The target is a fibronectin type-III domain-containing protein from Percomorphaceae.

Target sequence: DSGGHKTYFYYSIVMDPIENVKPKDSTTMIVEFTPSTGASEYIVRVQNNDGFFREDTVLMSPAEIENLTPFTSYSFSIMAVNSGGRSQPSLSVTGKTGTVMQ

Starting antibody Fv, numbered sequentially along each chain: VH: QVQLKESGPGLVAPSQSLSITCTVSGLSILTGPFNWVRQPPGKGLEWLGMIFSDGEKLYNSTLKSRLSISKDNSKSQIFLKMNSLQTIDDARYYCVRTKSGPSALEYWGQGTLVTVSA VL: QAVVTQESALTTSPGETVTLTCRSSTGAVTTSNNVNWVQEKPDHLFTGLIGATNKRVPGVPARFSGSLIGDKAALTITGAQTEDEAIYFCALQINNQIVFGGGTKLTVL

Predicted structure:
């Protein structure tokens, strides 16, 4: 907003669910989500059962999440960010990277 | 122009606590992880921990009991607190921003020297 | 507990190709280790060169490339320059830890 008051509005709501996660290859997942109006960027949180935990900052959908282990299941959630704050994470969605093929 | 500037006490007495502030300009601290890394004189780098955009933290497992990382989004500042300092904690302490995309330790502050004087 | 090992020192000449390596005690280095390469120049000037194994940070000269060779990560400088004389660290993500190697001092004569 032109009055500057929007910069004090923190995202207090939960980000909409991720629409889809799918493998691009053995080490990269594609995360599809609906952009949030007013967001300057997004944070994708990636986790697995072994305690792996990472955040990737992305600008648009679809997002490519690289450097993952082949044939491995990961949980993904996403947050929207603007100058006033960030949203609560979306519900998590599970996806599995592809196999290593010869 | 991204700048990370560490500010710390310089000299700390043994067994006392260290507090270092990283002041960030040129980018938002809401958007990505920041790391603390130290380099003892004449030695290599040691990762201390990181704080994620939502405030979640990871710590070097061997130092975890002595470390606390936090941030103040309104001041654009990242904080490191370390308890029970000894001379083995002499080092230059760095604030480091991870760049998304390449997932790289891209932006480094110039570091602040901390000496534990016996 | 994981130990990341690098050559302690290497010497090369301007125009030569030199390869620095980075090995992990936990096993072969893979893309999931998110290998980083960092350059330290005098007066504690640290610059990130490579992330995600082989992705150059914007502004880093094309002569720097990252790869996996056998069980190790590698930083290759194709056509070394005198200004490339520096200490180079690799860093690996191993589960929820970031572990630096000991650093390689590269001399360019």
């Amino acid at each position: 907003d032109s009055g500057g008051h929007k910069t004090y509005f923190y995202y207090s709501i939960v980000m909409d669910p991720i629409e889809n996660v799918k493998p691009k290859d053995s080490t990269t997942m594609i995360v599809e989500f609906t952009p949030s109006t007013g967001a300057s960027e997004y944070i994708v949180r990636v986790q697995n059962n072994d305690g792996f935990f990472r955040e990737d900052t992305v600008l648009m959908s679809p997002a490519e999440i690289e450097n993952l282990t082949p044939f491995t299941s990961y949980s993904f959630s996403i947050m929207a960010v603007n100058s006033g704050g960030r949203s609560q994470p979306s519900l998590s969605v599970t996806g599995k990277t592809g196999t290593v093929m010869q | 122009q991204v700048q990370l500037k560490e500010s710390g006490p310089g000299l700390v007495a043994p067994s006392q606590s260290l507090s270092i502030t990283c002041t960030v300009s040129g980018l938002s601290i809401l958007t990505g992880p920041f790391n603390w890394v130290r380099q003892p004189p004449g030695k290599g780098l040691e990762w201390l921990g990181m704080i994620f955009s939502d405030g979640e933290k990871l710590y070097n497992s061997t130092l975890k009991s002595r470390l606390s990382i936090s941030k103040d989004n309104s001041k654009s500042q990242i904080f490191l607190k370390m308890n029970s300092l000894q001379t083995i904690d002499d080092a230059r302490y760095y604030c480091v921003r991870t760049k998304s995309g390449p997932s790289a330790l891209e932006y480094w502050g110039q570091g602040t020297l901390v000496t534990v004087s016996a | 507990q994981a130990v990341v090992t690098q050559e302690s020192a290497l010497t090369t000449s301007p125009g030569e190709t030199v390869t620095l390596t980075c090995r992990s005690s936990t096993g072969a280095v893979t893309t999931s280790n998110n290998v980083n390469w960092v350059q330290e120049k005098p007066d504690h000037l640290f610059t990130g060169l490579i992330g995600a194994t082989n992705k150059r940070v914007p502004g880093v000269p094309a002569r720097f490339s990252g790869s996996l060779i056998g069980d190790k990560a590698a930083l290759t400088i194709t056509g070394a320059q005198t200004e490339d004389e520096a200490i180079y660290f690799c860093a690996l993500q191993i589960n929820n830890q970031i572990v630096f190697g000991g650093g390689t001092k590269l001399t360019v004569l």

All structures here are computed, and every effect on binding is a prediction drawn from them rather than a measurement.

## Candidate 1: light N34R

Light N34, in CDR-L1, has no stable contact with the target. Swapping it for arginine is expected to reduce affinity sharply, and the starting sequence remains the working design. The complex cannot be modeled with confidence, so contacts offer no explanation, though the long, charged side chain may be hard to accommodate.

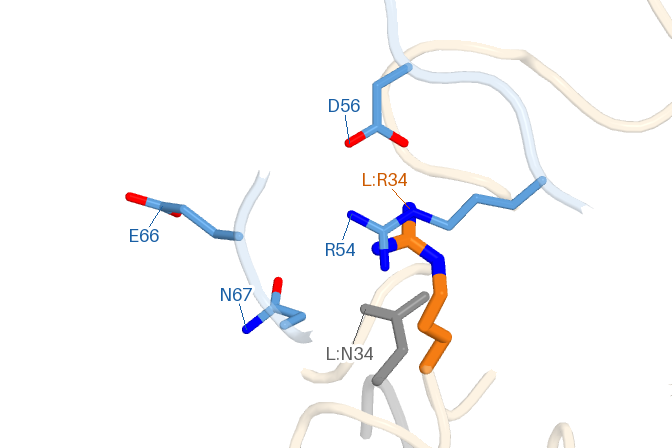
Light N34R is shown with target R54, D56, E66 and N67, with the old side chain gray, the new one orange and target residues blue. Only one of the repeated predictions is pictured each time, with dashes for its possible hydrogen bonds; the text counts only contacts that most of the models share.

## Candidate 2: heavy L58H

In CDR-H2, heavy L58 only grazes target F53. Histidine here is expected to enhance affinity and enters the working design. It packs against F53, while light S32 gains contact with target L68 and light N96 forms a backbone hydrogen bond with target G51. Fuller contact with the F53 ring plausibly helps, as may the light-chain adjustments.

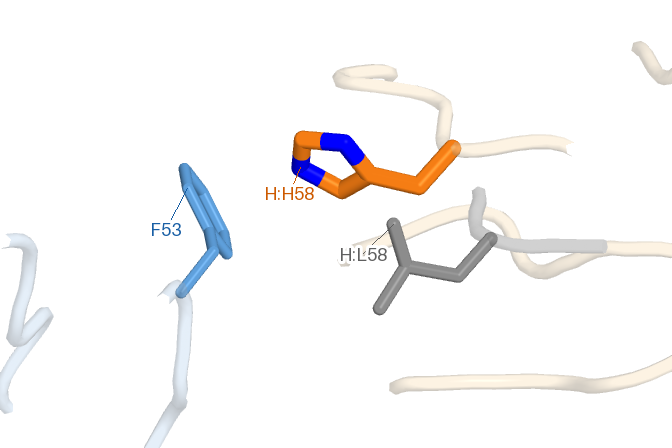
Heavy L58H is shown with target F53.

## Candidate 3: heavy D54Y

Heavy D54, also in CDR-H2, forms a salt bridge with target R45 while lying near the like-charged target E55. A large reduction in affinity is expected with tyrosine, and the swap is dropped. No reliable binding pose emerges. Losing the charge that pairs with R45 is a likely cause, perhaps compounded by the bulky ring.

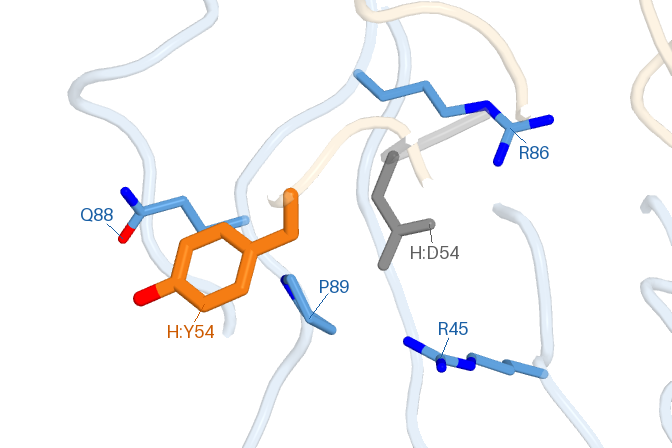
Heavy D54Y is shown with target R45, R86, Q88 and P89.

## Candidate 4: heavy F52L

The ring of heavy F52 in CDR-H2 lies against target F53, R54 and E55, consecutive residues of a strand. Leucine is expected to reduce affinity, so phenylalanine stays. Heavy L52 keeps only the F53 contact, and a new salt bridge between heavy E56 and target R45 does not compensate. A broad aromatic face probably covers this strand better than a smaller, branched side chain.

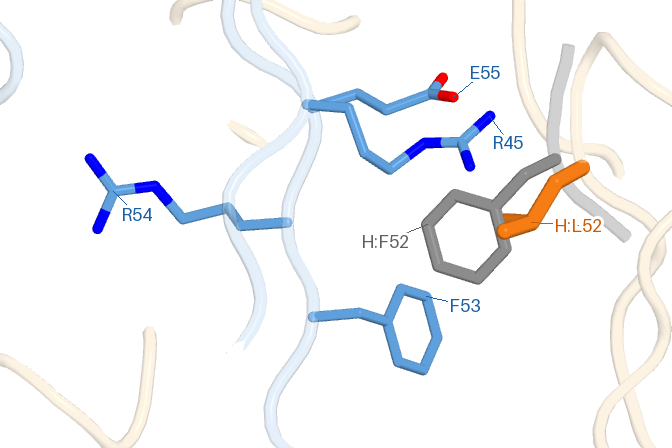
Heavy F52L is shown with target R45, F53, R54 and E55.

## Candidate 5: heavy P33E + heavy S53T + heavy E56D + light N96K

Heavy P33 in CDR-H1 lightly brushes target E55, and heavy S53 in CDR-H2 hydrogen bonds with target E55 and R86. Heavy E56 rests on target F53, while light N96 in CDR-L3 pairs with the backbone of target G51. Together the swaps are expected to reduce affinity greatly, and the set is discarded. The modeled pose is uncertain, and no single swap can be blamed. Repulsion between heavy E33 and target E55 is one possibility.

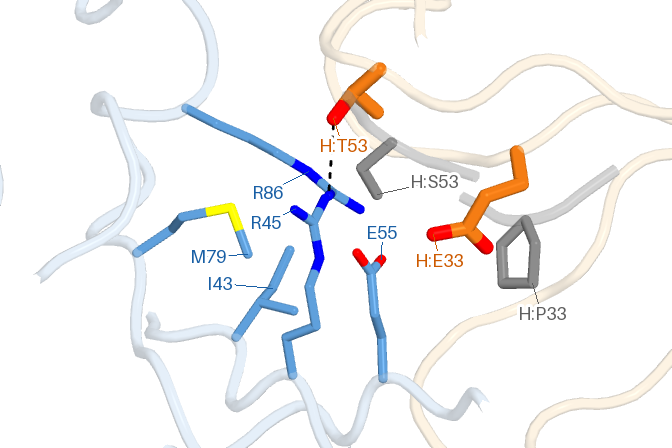
Heavy S53T and heavy P33E are shown with target I43, R45, E55, M79 and R86.

## Candidate 6: heavy E56D

This swap alone shortens the CDR-H2 side chain that rests on target F53, while keeping its charge. It is expected to reduce affinity, leaving the working design unchanged. Heavy D56 trades the F53 contact for a salt bridge with target R45. Elsewhere, heavy M50, heavy F52 and light N96 gain packing, but heavy S100 leaves target T57 and light S32 leaves target L68. The losses may outweigh the gains, although the contacts do not settle the cause.

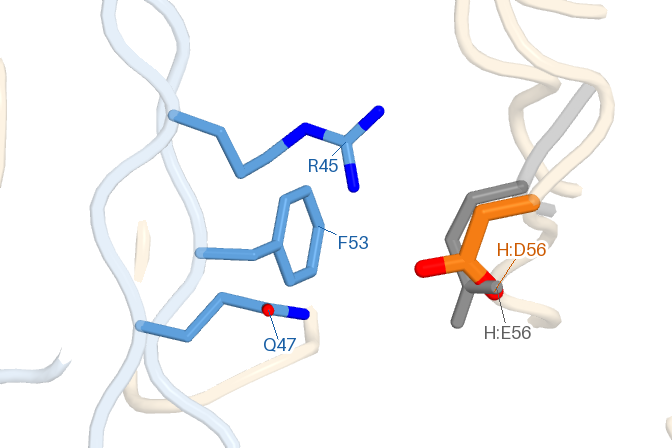
Heavy E56D is shown with target R45, Q47 and F53.

## Candidate 7: heavy D54Q

Glutamine replaces the aspartate that pairs with target R45 near target E55. Affinity is expected to fall steeply, and heavy D54 is retained. As with tyrosine, the binder cannot be placed with confidence. Glutamine can hydrogen bond but is neutral and longer, which suggests that polarity alone cannot stand in for the short acidic side chain.

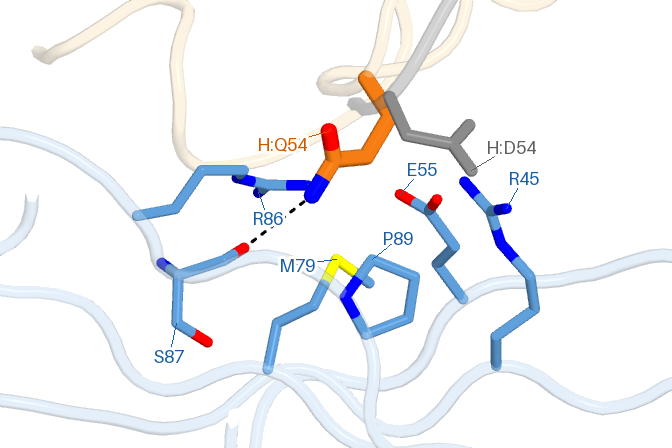
Heavy D54Q is shown with target R45, E55, M79, R86, S87 and P89.

## Candidate 8: light N95F

Light N95 in CDR-L3 sits against D50 in a target loop. Phenylalanine is expected to reduce affinity substantially and is not carried forward. Without a dependable pose the reason is unclear, but a large hydrophobic ring may be a poor neighbor for this acidic loop residue.

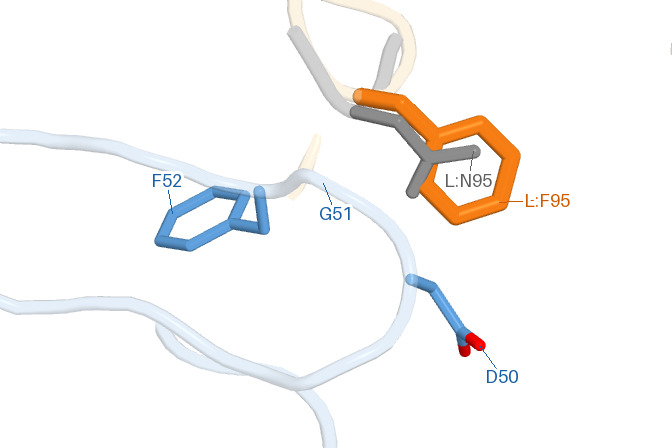
Light N95F is shown with target D50, G51 and F52.

## Candidate 9: heavy D54T

Here a small, neutral threonine replaces the salt-bridge partner of target R45. The expected result is reduced affinity, though less severely than with tyrosine or glutamine, and aspartate stays. Heavy T54 packs on target M79, heavy E56 takes up a salt bridge with R45, and heavy S100 hydrogen bonds to the target T57 backbone. Light N95 loses contact with target D50. All three replacements remove the negative charge, pointing to its importance, and threonine's compactness may limit the damage.

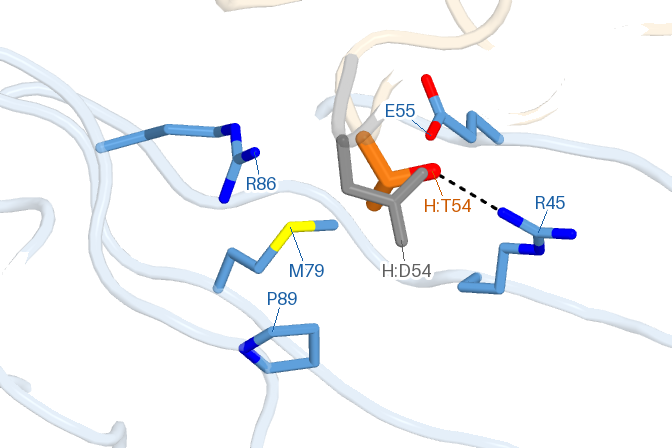
Heavy D54T is shown with target R45, E55, M79, R86 and P89.

## Candidate 10: light T31G

Light T31 in CDR-L1 packs against N67 in a target loop. Removing its side chain is expected to enhance affinity, and glycine joins the working design. Light G31 makes only marginal contact with N67, so no new interaction explains the gain. Glycine may relieve crowding or let the binder's loop settle more comfortably.

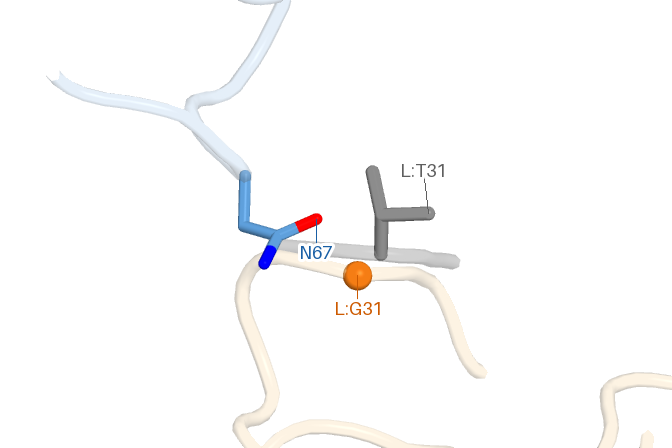
Light T31G is shown with target N67.

## Candidate 11: heavy P33I

In the current working design, heavy P33 has no consistent target contact. Isoleucine is expected to leave affinity about the same and is not adopted. It packs on target E55, and heavy D54 gains a backbone hydrogen bond with target R86. These additions seem too modest to matter alone, or may be offset by the loss of proline's rigidity.

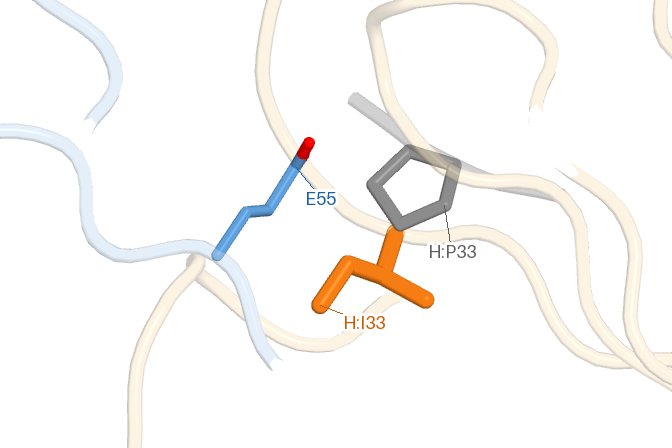
Heavy P33I is shown with target E55.

## Candidate 12: heavy P33I + heavy M50L + heavy H58L + light S32Q

Neither heavy P33 nor heavy M50, in CDR-H2, steadily touches the target. Heavy H58 packs on target F53, and light S32 in CDR-L1 contacts target L68 and hydrogen bonds with target T69. The combination is expected to enhance affinity and becomes the working design, restoring the original leucine at heavy 58.

The pose shifts. Heavy I33 packs on target R54 and E55, and heavy L50 and L58 both meet target F53. Light Q32 hydrogen bonds with target N48 and makes a backbone hydrogen bond with T69. Heavy L30 gains target V81 and G85, and heavy F52 gains target R45, while heavy E56 leaves F53 and light N95 leaves target D50. Hydrophobic enclosure of F53 and glutamine's longer reach are plausible contributors, but the gain cannot be assigned to one swap.

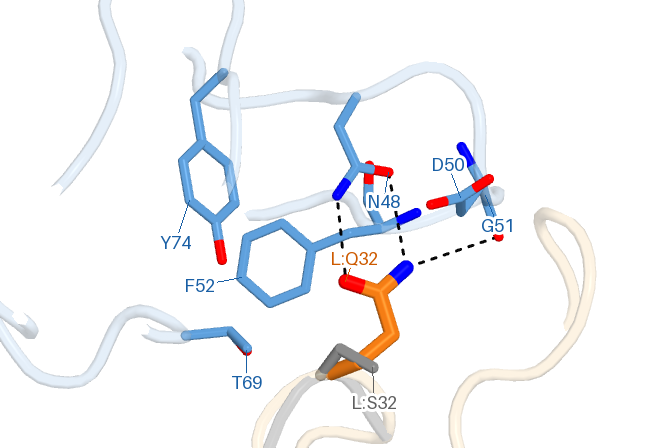
Light S32Q is shown with target N48, D50, G51, F52, T69 and Y74, with the old binder laid onto the new pose.

## Candidate 13: light Q32I

Light Q32 hydrogen bonds with target N48 and, through a backbone contact, target T69. Little change in affinity is expected with isoleucine, so glutamine remains. Light I32 keeps the T69 bond and exchanges the N48 bond for packing on target F52 and Y74. Light N34 also reaches target F52, while light A52 loses target N67. Hydrophobic packing appears to be a roughly even trade for the polar contact.

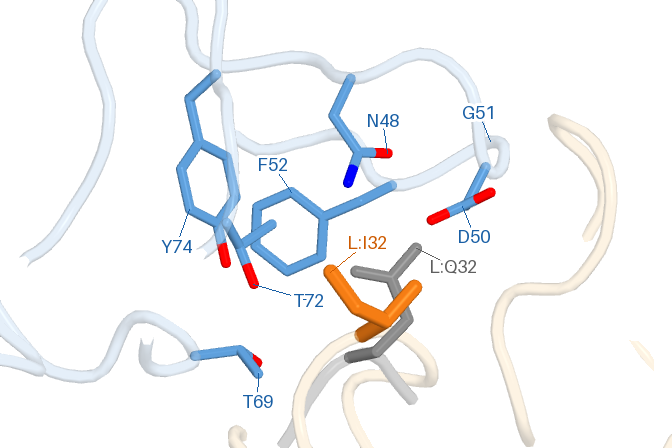
Light Q32I is shown with target N48, D50, G51, F52, T69, T72 and Y74.

## Candidate 14: heavy S53T

Heavy S53 makes side-chain and backbone hydrogen bonds with target E55, plus a backbone bond with target R86. Threonine is expected to enhance affinity and is taken into the working design. It keeps the E55 bonds, though not the R86 bond, and adds packing on target M79. Heavy L30 gains R86 and heavy S100 hydrogen bonds with target T57, while heavy I33, heavy D54 and light A52 each lose some packing. The likely advantage is a methyl group that reaches M79 while the hydroxyl is preserved. This also suggests that the swap was not itself the problem in candidate 5, although the background differs.

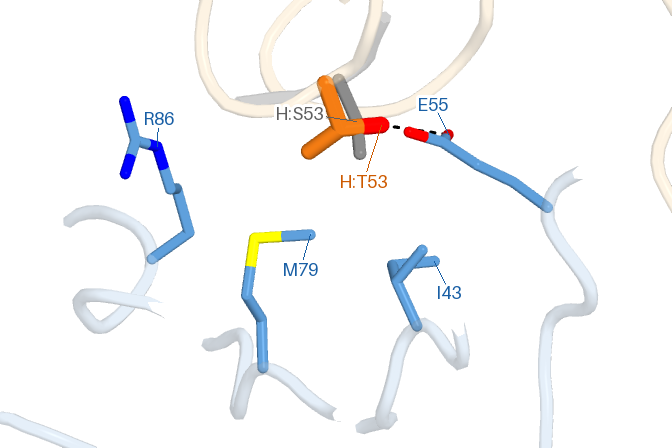
Heavy S53T is shown with target I43, E55, M79 and R86.

## Candidate 15: heavy T53S + heavy L58R + light Q32A + light Q93L

Heavy T53 engages target E55 and M79, and heavy L58 packs on target F53. Light Q32 contacts target N48, D50, F52 and T69, while light Q93 in CDR-L3 packs on F53 and hydrogen bonds to its backbone. These swaps are expected to reduce affinity markedly, and the working design stands.

In a shifted pose, heavy S53 keeps the E55 bonds but loses M79, and heavy R58 still meets F53. Light A32 only skims target N67 and L68, and light L93 has no stable contact. Heavy L30, I33 and L50 lose packing, while heavy F52 and E56 gain some. The loss of both glutamines' hydrogen bonds and the M79 contact probably contributes, but the effects cannot be separated.

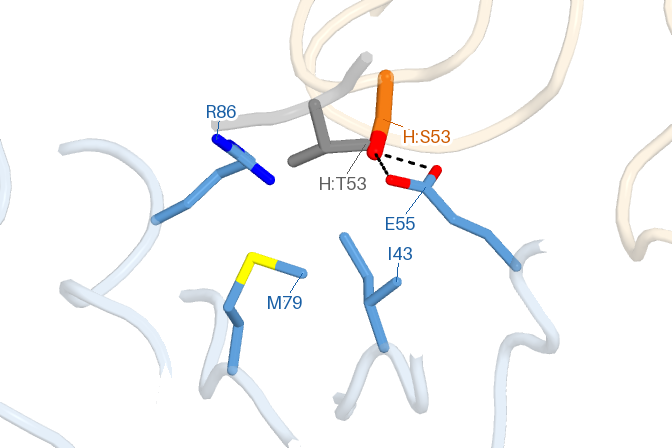
Heavy T53S is shown with target I43, E55, M79 and R86.

## The resulting design

Candidate 14 is the best design overall, with a confidently modeled interface and much higher expected affinity than the start. It carries heavy P33I + heavy M50L + heavy S53T + light T31G + light S32Q.

Final sequence: VH: QVQLKESGPGLVAPSQSLSITCTVSGLSILTGIFNWVRQPPGKGLEWLGLIFTDGEKLYNSTLKSRLSISKDNSKSQIFLKMNSLQTIDDARYYCVRTKSGPSALEYWGQGTLVTVSA VL: QAVVTQESALTTSPGETVTLTCRSSTGAVTGQNNVNWVQEKPDHLFTGLIGATNKRVPGVPARFSGSLIGDKAALTITGAQTEDEAIYFCALQINNQIVFGGGTKLTVL

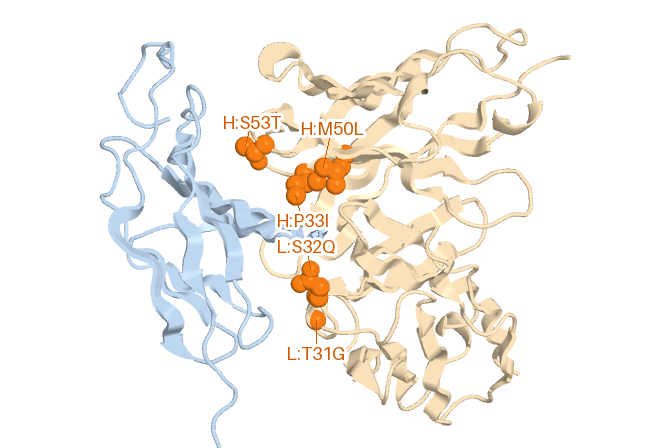
The whole final complex is shown with the target pale blue, the binder pale orange and the side chains that differ from the start as orange spheres.

## What the target wants from a binder

The predictions favor an interface centered on CDR-H2 and the target strands bearing R45, F53 and E55. Heavy 54 does best as aspartate, paired with target R45, and heavy 56 as glutamate, which also reaches R45 in the final model. Heavy 52 favors an aromatic ring. Heavy 53 favors threonine, which both hydrogen bonds with target E55 and packs on target M79.

Target F53 is surrounded by heavy L50, F52 and L58 and light Q93 and I98, a largely hydrophobic set, although histidine also serves at heavy 58 in an earlier background. At the edges, heavy L30 and T31 pack around target V81, heavy I33 meets target E55, heavy S100 hydrogen bonds with target T57, and light N96 pairs with the target G51 backbone. CDR-L1 favors glycine at light 31 and accepts either glutamine or isoleucine at light 32.

The models argue against neutral residues at heavy 54, shortening heavy F52 or E56, arginine at light 34 and phenylalanine at light 95. More tentatively, since these swaps appear only in combinations, they disfavor an acid at heavy 33 and removing both glutamines at light 32 and 93.